# Editing a nanobody against a YcgL domain

The target is the YcgL domain-containing protein GP2143_07219 from Gammaproteobacteria, possibly just one domain of it.

Target sequence: MKRICTIYRSPKREGMYLYVDKAEDLSRVPAPLLQTFGKPEHAMVLVLSPDRELARVDVIRVLAEVEEKGFFLQMPPRQDGYNRDLHEKNSKISLR

Starting nanobody: QVQLQESGGGLVQPGGSLRLSCAASGTDFRLNSMGWYRQAPGKERELVASISSSGLALYAESVEGRFTISRDNVKNTLYLQMNSLKPEDTAMYYCRDYVEKSWGQGTQVTVSS

Here is the predicted structure of the unmutated complex.
Amino acid sequence: MKRICTIYRSPKREGMYLYVDKAEDLSRVPAPLLQTFGKPEHAMVLVLSPDRELARVDVIRVLAEVEEKGFFLQMPPRQDGYNRDLHEKNSKISLR
Amino acid sequence: QVQLQESGGGLVQPGGSLRLSCAASGTDFRLNSMGWYRQAPGKERELVASISSSGLALYAESVEGRFTISRDNVKNTLYLQMNSLKPEDTAMYYCRDYVEKSWGQGTQVTVSS
């Protein structure tokens, strides 16, 4: 269950990252998402597995979404002024 | 203080079925991705299946199509439905909470004729 992922950063939204399968790259990313994200800036390539830890994102969710949809969009940290670190560690809380 | 308690293991004939349960406490189960691992004697612990907090599942190739991972967020319980069991599925099965980085104590599954 290992996957090689390319991670892009957004030039328009600081702290926003886009994870894709390295081989498929951006091919399954919706065009409206790329318009909001901006021109993807290459940040890194990672080998992700269920046992790999990432600081601010649930790797299981990343792997499952990349497999199903072809991408995972990591949203920037929210600027709510309180408990920011808790919200950043728990990226799966509160989908609106 | 997270506690994970597996149950449902046992002895079963090839082709049979078992359902494993993992009861979780001391954590907000609804927010945590969970997994099942197994370890056969003399081998490394290996991933069997994982499920995200939103219910998306990942399977090891060796069990895909035979095993189904699921979760009940009301009862804080993780499940593994194991069908078409084979002797090579014989192992101690462990529950994993990826957020709390915790393991259960395991439940033994033995598939033998």
């Amino acid at each position: 269950m290992k996957r090689i992922c390319t991670i892009y950063r957004s030039p328009k939204r600081e702290g926003m990252y886009l994870y894709v399968d390295k081989a498929e790259d951006l091919s399954r990313v919706p065009a409206p998402l790329l318009q909001t994200f901006g021109k993807p800036e290459h940040a890194m390539v990672l080998v992700l597995s269920p046992d790999r830890e990432l600081a601010r994102v649930d790797v299981i969710r990343v792997l499952a979404e990349v497999e199903e949809k072809g991408f995972f969009l990591q949203m920037p940290p929210r600027q709510d002024g309180y408990n920011r670190d808790l919200h950043e560690k728990n990226s799966k809380i509160s989908l609106r | 203080q997270v506690q994970l308690q597996e149950s449902g293991g046992g002895l079963v004939q090839p082709g049979g079925s078992l359902r494993l349960s993992c009861a979780a406490s001391g954590t907000d189960f609804r927010l945590n991705s969970m997994g099942w691992y197994r370890q056969a004697p003399g081998k490394e612990r290996e991933l069997v299946a994982s499920i995200s907090s939103s219910g998306l599942a990942l399977y090891a190739e060796s069990v895909e199509g035979r095993f189904t991972i699921s979760r009940d967020n009301v009862k804080n319980t993780l499940y593994l439905q194991m069908n078409s069991l084979k002797p090579e599925d014989t192992a101690m099965y462990y529950c994993r909470d990826y957020v709390e980085k915790s393991w259960g104590q395991g439940t033994q599954v033995t598939v033998s004729s």

The site comprises the target's Met1, a loop running from Pro50 to Asp58, and a helix that includes Ile60, Leu63, Ala64 and Glu67. Numbering is sequential along each chain and follows no antibody scheme.

Every structure and every verdict on binding here comes from computation, with nothing measured. Each step edits the template, meaning the best nanobody to that point, and is compared with it. Edited residues always belong to the nanobody, and the partners they touch belong to the target.

## The CDR loops and their partners

Problem 1. The nanobody's Tyr98, in CDR3, rests against the target's Pro50 and Ile60. What follows from changing tyrosine 98 to arginine?

Solution. The variant underperforms in silico and cannot be placed reliably on the target. In this template, arginine may gain too little to repay the loss of the ring's nonpolar contacts.

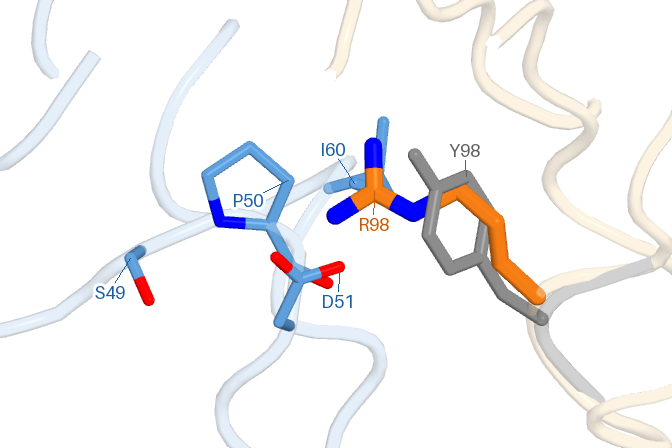
Tyrosine 98 to arginine near Pro50, Asp51 and Ile60, with the old side chain gray, the new one orange and target residues blue. Throughout, dashed lines are the polar contacts of just the one model drawn; the text follows the consensus of the predictions, so the two can differ.

Problem 2. Leu31, in CDR1, has no lasting contact with the target. How does leucine 31 to glutamate fare?

Solution. The modelled interface is about as good as before. Glutamate finds no regular partner either, which probably explains the indifference. The template stays.

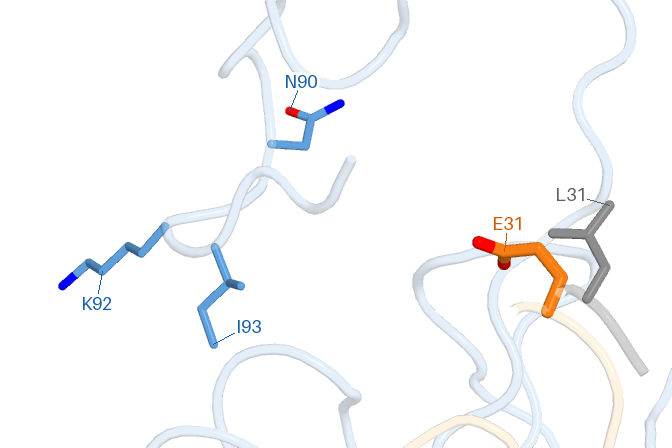
Leucine 31 to glutamate, with the target's Asn90, Lys92 and Ile93.

Problem 3. Ser33 hydrogen-bonds to the target's Asp58 and touches Ile60, while the nanobody's Leu58 meets Met1, Leu63, Ala64 and Glu67. What if serine 33 to aspartate is combined with leucine 58 to phenylalanine?

Solution. The result is expected to be a weaker binder, with no dependable binding position. Repulsion between the new aspartate and the target's Asp58 is plausible, but this step cannot separate the edits.

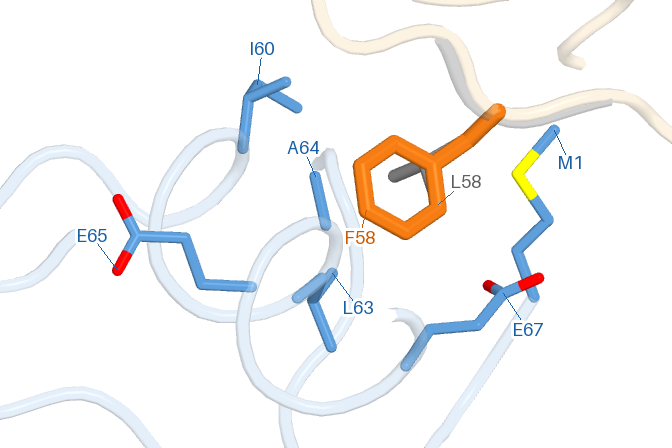
Leucine 58 to phenylalanine, with the target's Met1, Ile60, Leu63 and Ala64.

Problem 4. Val99, in CDR3, only grazes the target's Lys92. What does valine 99 to aspartate do?

Solution. The modelled interface deteriorates, and the nanobody's placement becomes uncertain. So faint a contact explains little, though an added acid may be unwelcome near the target's Asp58.

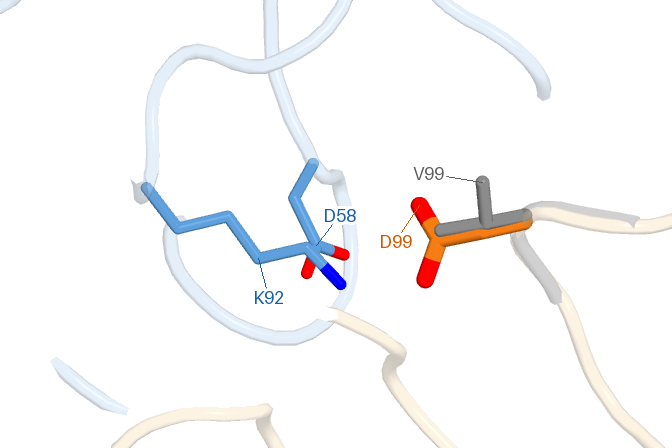
Valine 99 to aspartate, with the target's Asp58 and Lys92.

Problem 5. Ser50, in CDR2, lies against the target's Ile60. What comes of serine 50 to lysine?

Solution. It underperforms in silico, yielding no trustworthy arrangement of the complex. A long, charged side chain probably fits poorly where a small one sat against a hydrophobic residue.

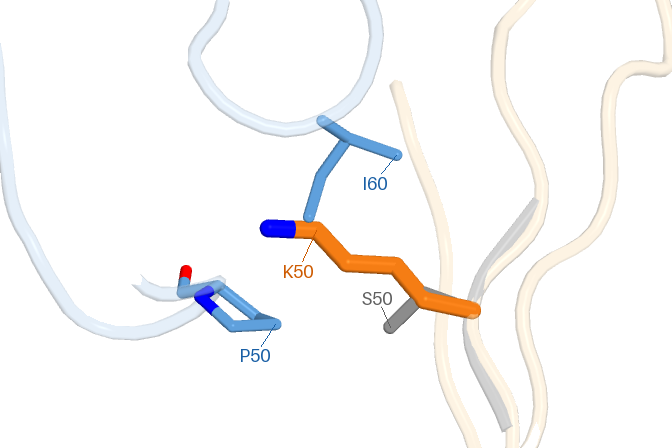
Serine 50 to lysine, with the target's Pro50 and Ile60.

Problem 6. Tyr98 still touches the target's Pro50 and Ile60. How does tyrosine 98 to lysine compare?

Solution. A weaker binder is expected, again without a settled position. As with arginine, a flexible cation seems unable to replace the ring in this setting. The starting nanobody remains the template.

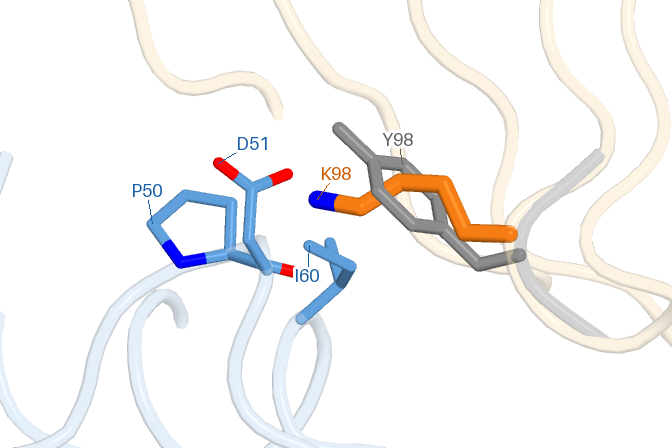
Tyrosine 98 to lysine, with the target's Pro50, Asp51 and Ile60.

## The helix face and its neighbours

Problem 7. The nanobody's Leu58 contacts the target's Met1, Leu63, Ala64 and Glu67. What happens with leucine 58 to phenylalanine alone?

Solution. The modelled interface improves, and this becomes the template. The nanobody shifts, and Phe58 sits among Met1, Pro50, Ile60 and Leu63, a hydrophobic patch that it probably fills better than leucine did.

Elsewhere, the backbone of Ser33 gains a hydrogen bond to the target's Asp58, and framework Tyr37 switches its hydrogen bond from Asp51 to Glu53. Leu47 trades Met1 for Asp51, and Tyr98 loses its nonpolar contact with Pro50. The result also points to Asp33 as the liability in step 3.

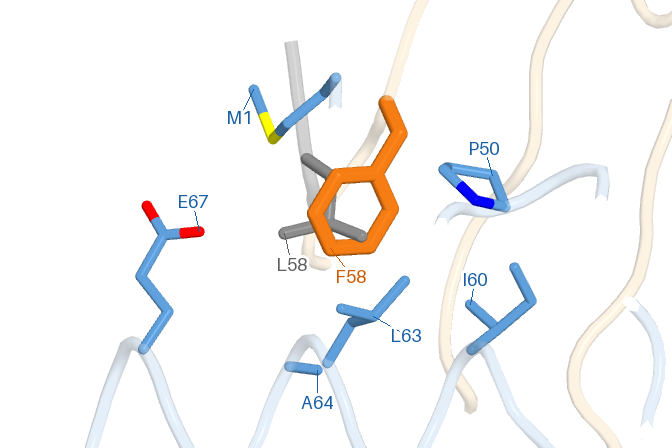
Leucine 58 to phenylalanine, with the target's Met1, Pro50, Ile60 and Leu63.

Problem 8. Leu31 remains without a regular partner, and Leu56, in CDR2, now lies along the target's Ala64, Glu67 and Glu68. What is the effect of leucine 31 to glutamate plus leucine 56 to tyrosine?

Solution. The pair outperforms the template in silico, and both edits are kept. Tyr56 touches the same three residues, Glu31 still has no partner, and Tyr37 loses its bond to Glu53. Since Glu31 alone made little difference earlier, tyrosine is the likelier contributor, perhaps because a longer side chain with a polar tip suits this acidic edge.

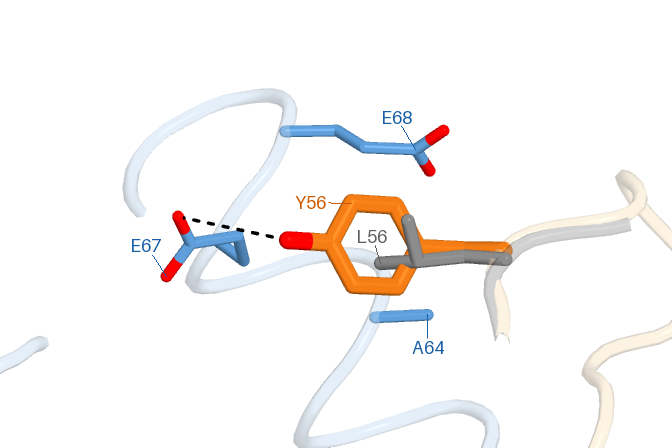
Leucine 56 to tyrosine, with the target's Ala64, Glu67 and Glu68.

Problem 9. Ser33 bonds to the target's Asp58 through both backbone and side chain, and touches Ile60. Tyr56 covers Ala64, Glu67 and Glu68. What do serine 33 to isoleucine and tyrosine 56 to histidine do together?

Solution. The variant is expected to be a much weaker binder, and no credible complex emerges. Isoleucine has no hydroxyl to offer Asp58 and may crowd it, although the histidine's share cannot be judged here.

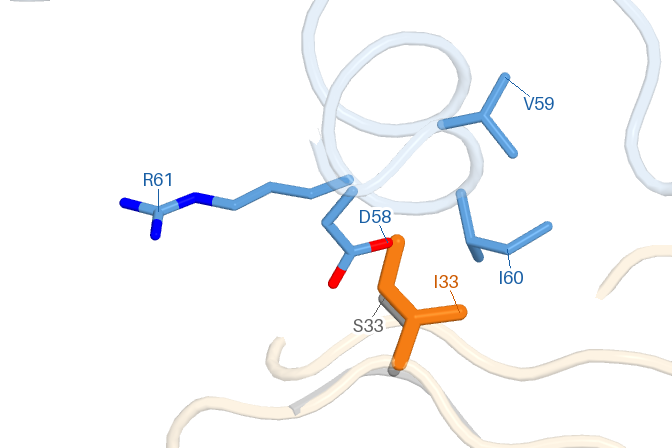
Serine 33 to isoleucine, with the target's Asp58, Val59, Ile60 and Arg61.

Problem 10. Phe58 touches the target's Met1, Pro50, Ile60, Leu63 and Ala64, and the nanobody's Arg96 forms a salt bridge with Glu53. How do phenylalanine 58 to isoleucine and arginine 96 to lysine fare as a pair?

Solution. In silico it is roughly a tie, so the template stays. Ile58 retains Met1, Pro50 and Leu63, and Lys96 preserves the salt bridge. Tyr37 gains hydrogen bonds to Asp51 and the Pro50 backbone, while Leu47 lets go of Asp51 and Tyr98 of Pro50 and Glu53. Gains and losses may cancel.

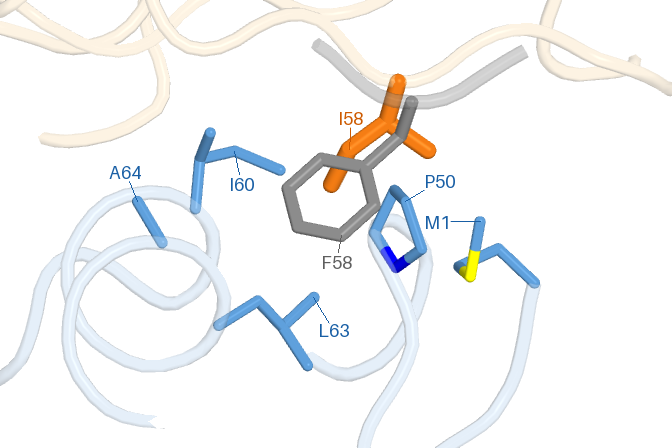
Phenylalanine 58 to isoleucine, with the target's Met1, Pro50, Ile60, Leu63 and Ala64.

Problem 11. Tyr98 now hydrogen-bonds to the backbone of the target's Pro50 and leans on Glu53 and Ile60. What does tyrosine 98 to arginine give on this template?

Solution. The modelled interface deteriorates sharply, leaving the binding position unresolved. Here arginine apparently fails to make up for the ring and its hydrogen bond, despite the nearby acid.

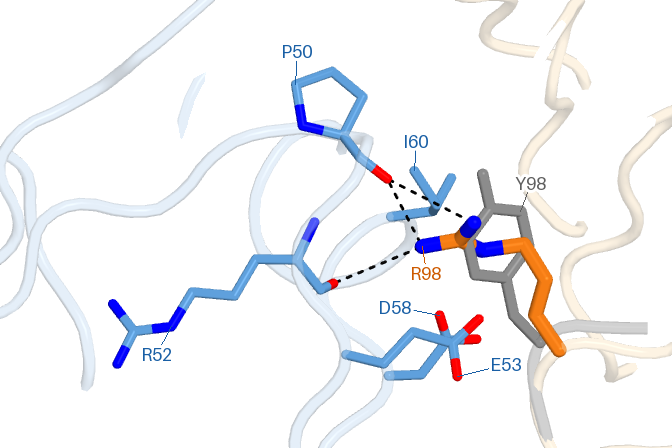
Tyrosine 98 to arginine, with the target's Pro50, Arg52, Glu53 and Ile60.

Problem 12. Phe58 occupies the patch formed by the target's Met1, Pro50, Ile60, Leu63 and Ala64. What about phenylalanine 58 to tryptophan?

Solution. Tryptophan underperforms in silico and is dropped. It touches the same five residues, and Tyr37 regains its bond to Glu53, so the contacts do not explain the decline. The larger ring may fit less comfortably.

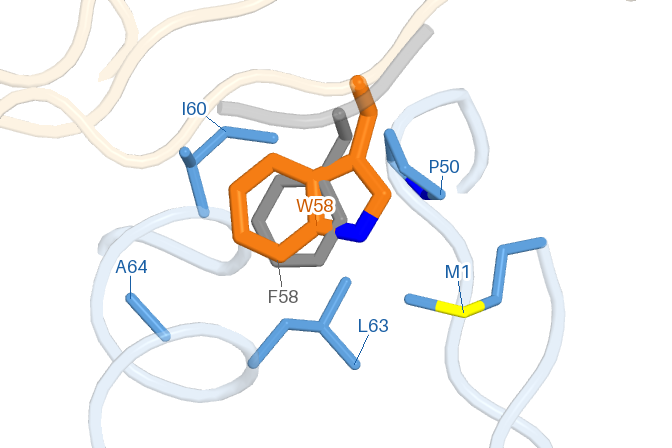
Phenylalanine 58 to tryptophan, with the target's Met1, Pro50, Ile60, Leu63 and Ala64.

## The acidic borders of the site

Problem 13. Ser33 holds the target's Asp58 by hydrogen bonds, next to Ile60. What results from serine 33 to tyrosine?

Solution. A far weaker binder is expected, with no reliable placement. Tyrosine has a hydroxyl, but probably carries it too far out, on a ring too bulky for the space. Every variant replacing this serine has lost ground.

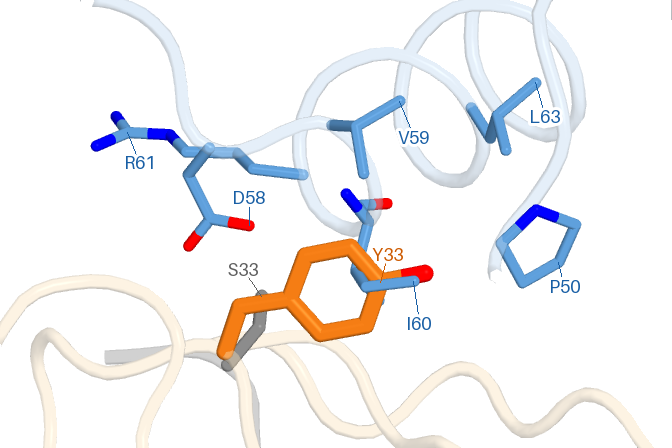
Serine 33 to tyrosine, with the target's Asp58, Val59, Ile60 and Arg61.

Problem 14. Tyr56 lies over the target's Ala64, Glu67 and Glu68. How does tyrosine 56 to arginine perform?

Solution. The modelled interface improves, and the edit enters the template. Arg56 keeps the Ala64 contact and forms a salt bridge with Glu67, so a direct polar link to the helix is the likely benefit. Tyr37 recovers its bond to Glu53, while Phe58 loses touch with Ala64.

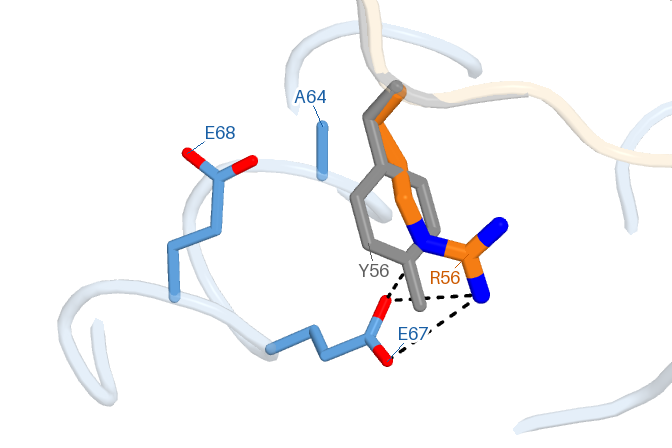
Tyrosine 56 to arginine, with the target's Ala64, Glu67 and Glu68.

Problem 15. Arg56 touches the target's Ala64 and pairs with Glu67. What does arginine 56 to histidine change?

Solution. Predicted binding is about level, and arginine stays. His56 touches Ala64 and hydrogen-bonds to both Glu67 and Glu68, while Tyr37 loses its Glu53 bond. Hydrogen bonds can apparently stand in for the salt bridge, which makes Ile33 the likelier cause of the drop in step 9.

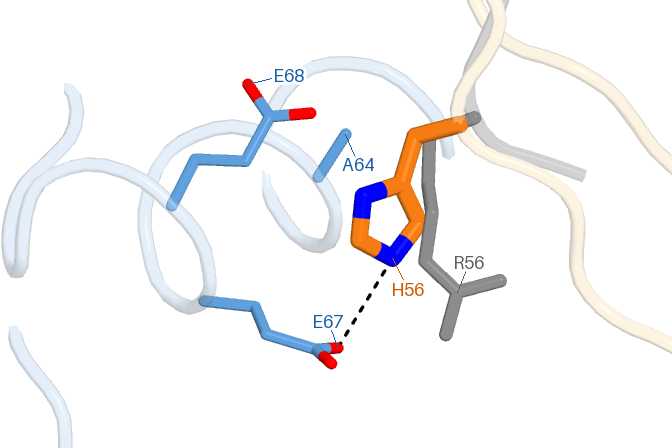
Arginine 56 to histidine, with the target's Ala64, Glu67 and Glu68.

Problem 16. Tyr98 bonds to the backbone of the target's Pro50 and contacts Glu53, Val59 and Ile60. What does tyrosine 98 to arginine do now?

Solution. This time it outperforms the template in silico and is kept. Arg98 hydrogen-bonds to the backbones of Pro50 and Arg52, forms a salt bridge with Glu53 and still touches Ile60. The template differs from that of step 11 only at position 56. Arg56 may steady the nanobody enough for these bonds to form, though the contacts do not establish this.

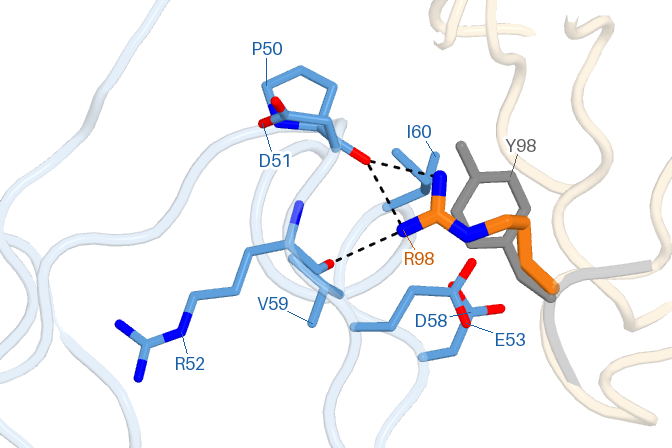
Tyrosine 98 to arginine, with the target's Pro50, Arg52, Glu53 and Ile60.

## The whole interface

The best design comes from step 16 and carries Glu31, Arg56, Phe58 and Arg98. It is expected to be a far stronger binder than the starting nanobody, and its interface is predicted with confidence.

Final nanobody: QVQLQESGGGLVQPGGSLRLSCAASGTDFRENSMGWYRQAPGKERELVASISSSGRAFYAESVEGRFTISRDNVKNTLYLQMNSLKPEDTAMYYCRDRVEKSWGQGTQVTVSS

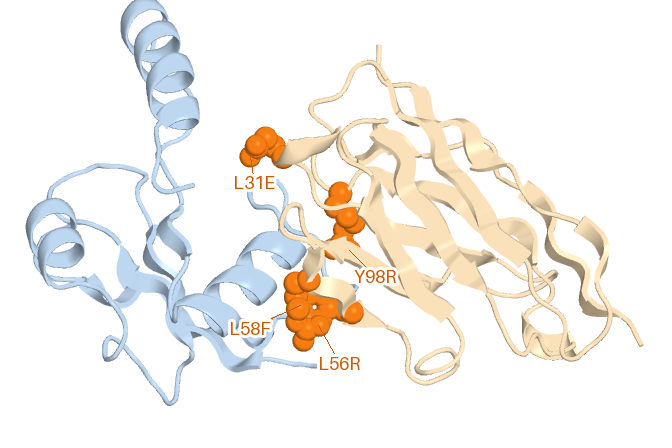
The final complex, with the target pale blue, the nanobody pale orange and side chains that differ from the start as orange spheres.

The predictions favor a hydrophobic centre with polar partners for the acids around it. At nanobody position 58, phenylalanine suits the target's Met1, Pro50, Ile60 and Leu63 better than leucine or tryptophan, while isoleucine holds level when accompanied by Lys96. Small serines at 33 and 50 sit against Ile60, with Ser33 also bonding to the target's Asp58.

Position 56 does best with arginine or histidine bonding to Glu67. On the loop, Glu53 gathers the nanobody's Tyr37, Arg96, Arg98 and Lys101, although arginine at 98 helps only in the template containing Arg56. Position 31 appears to matter little.

The predictions argue against bulk or negative charge at 33, lysine at 50 and aspartate at 99, and against putting a cation at 98 without testing it alongside the other edits.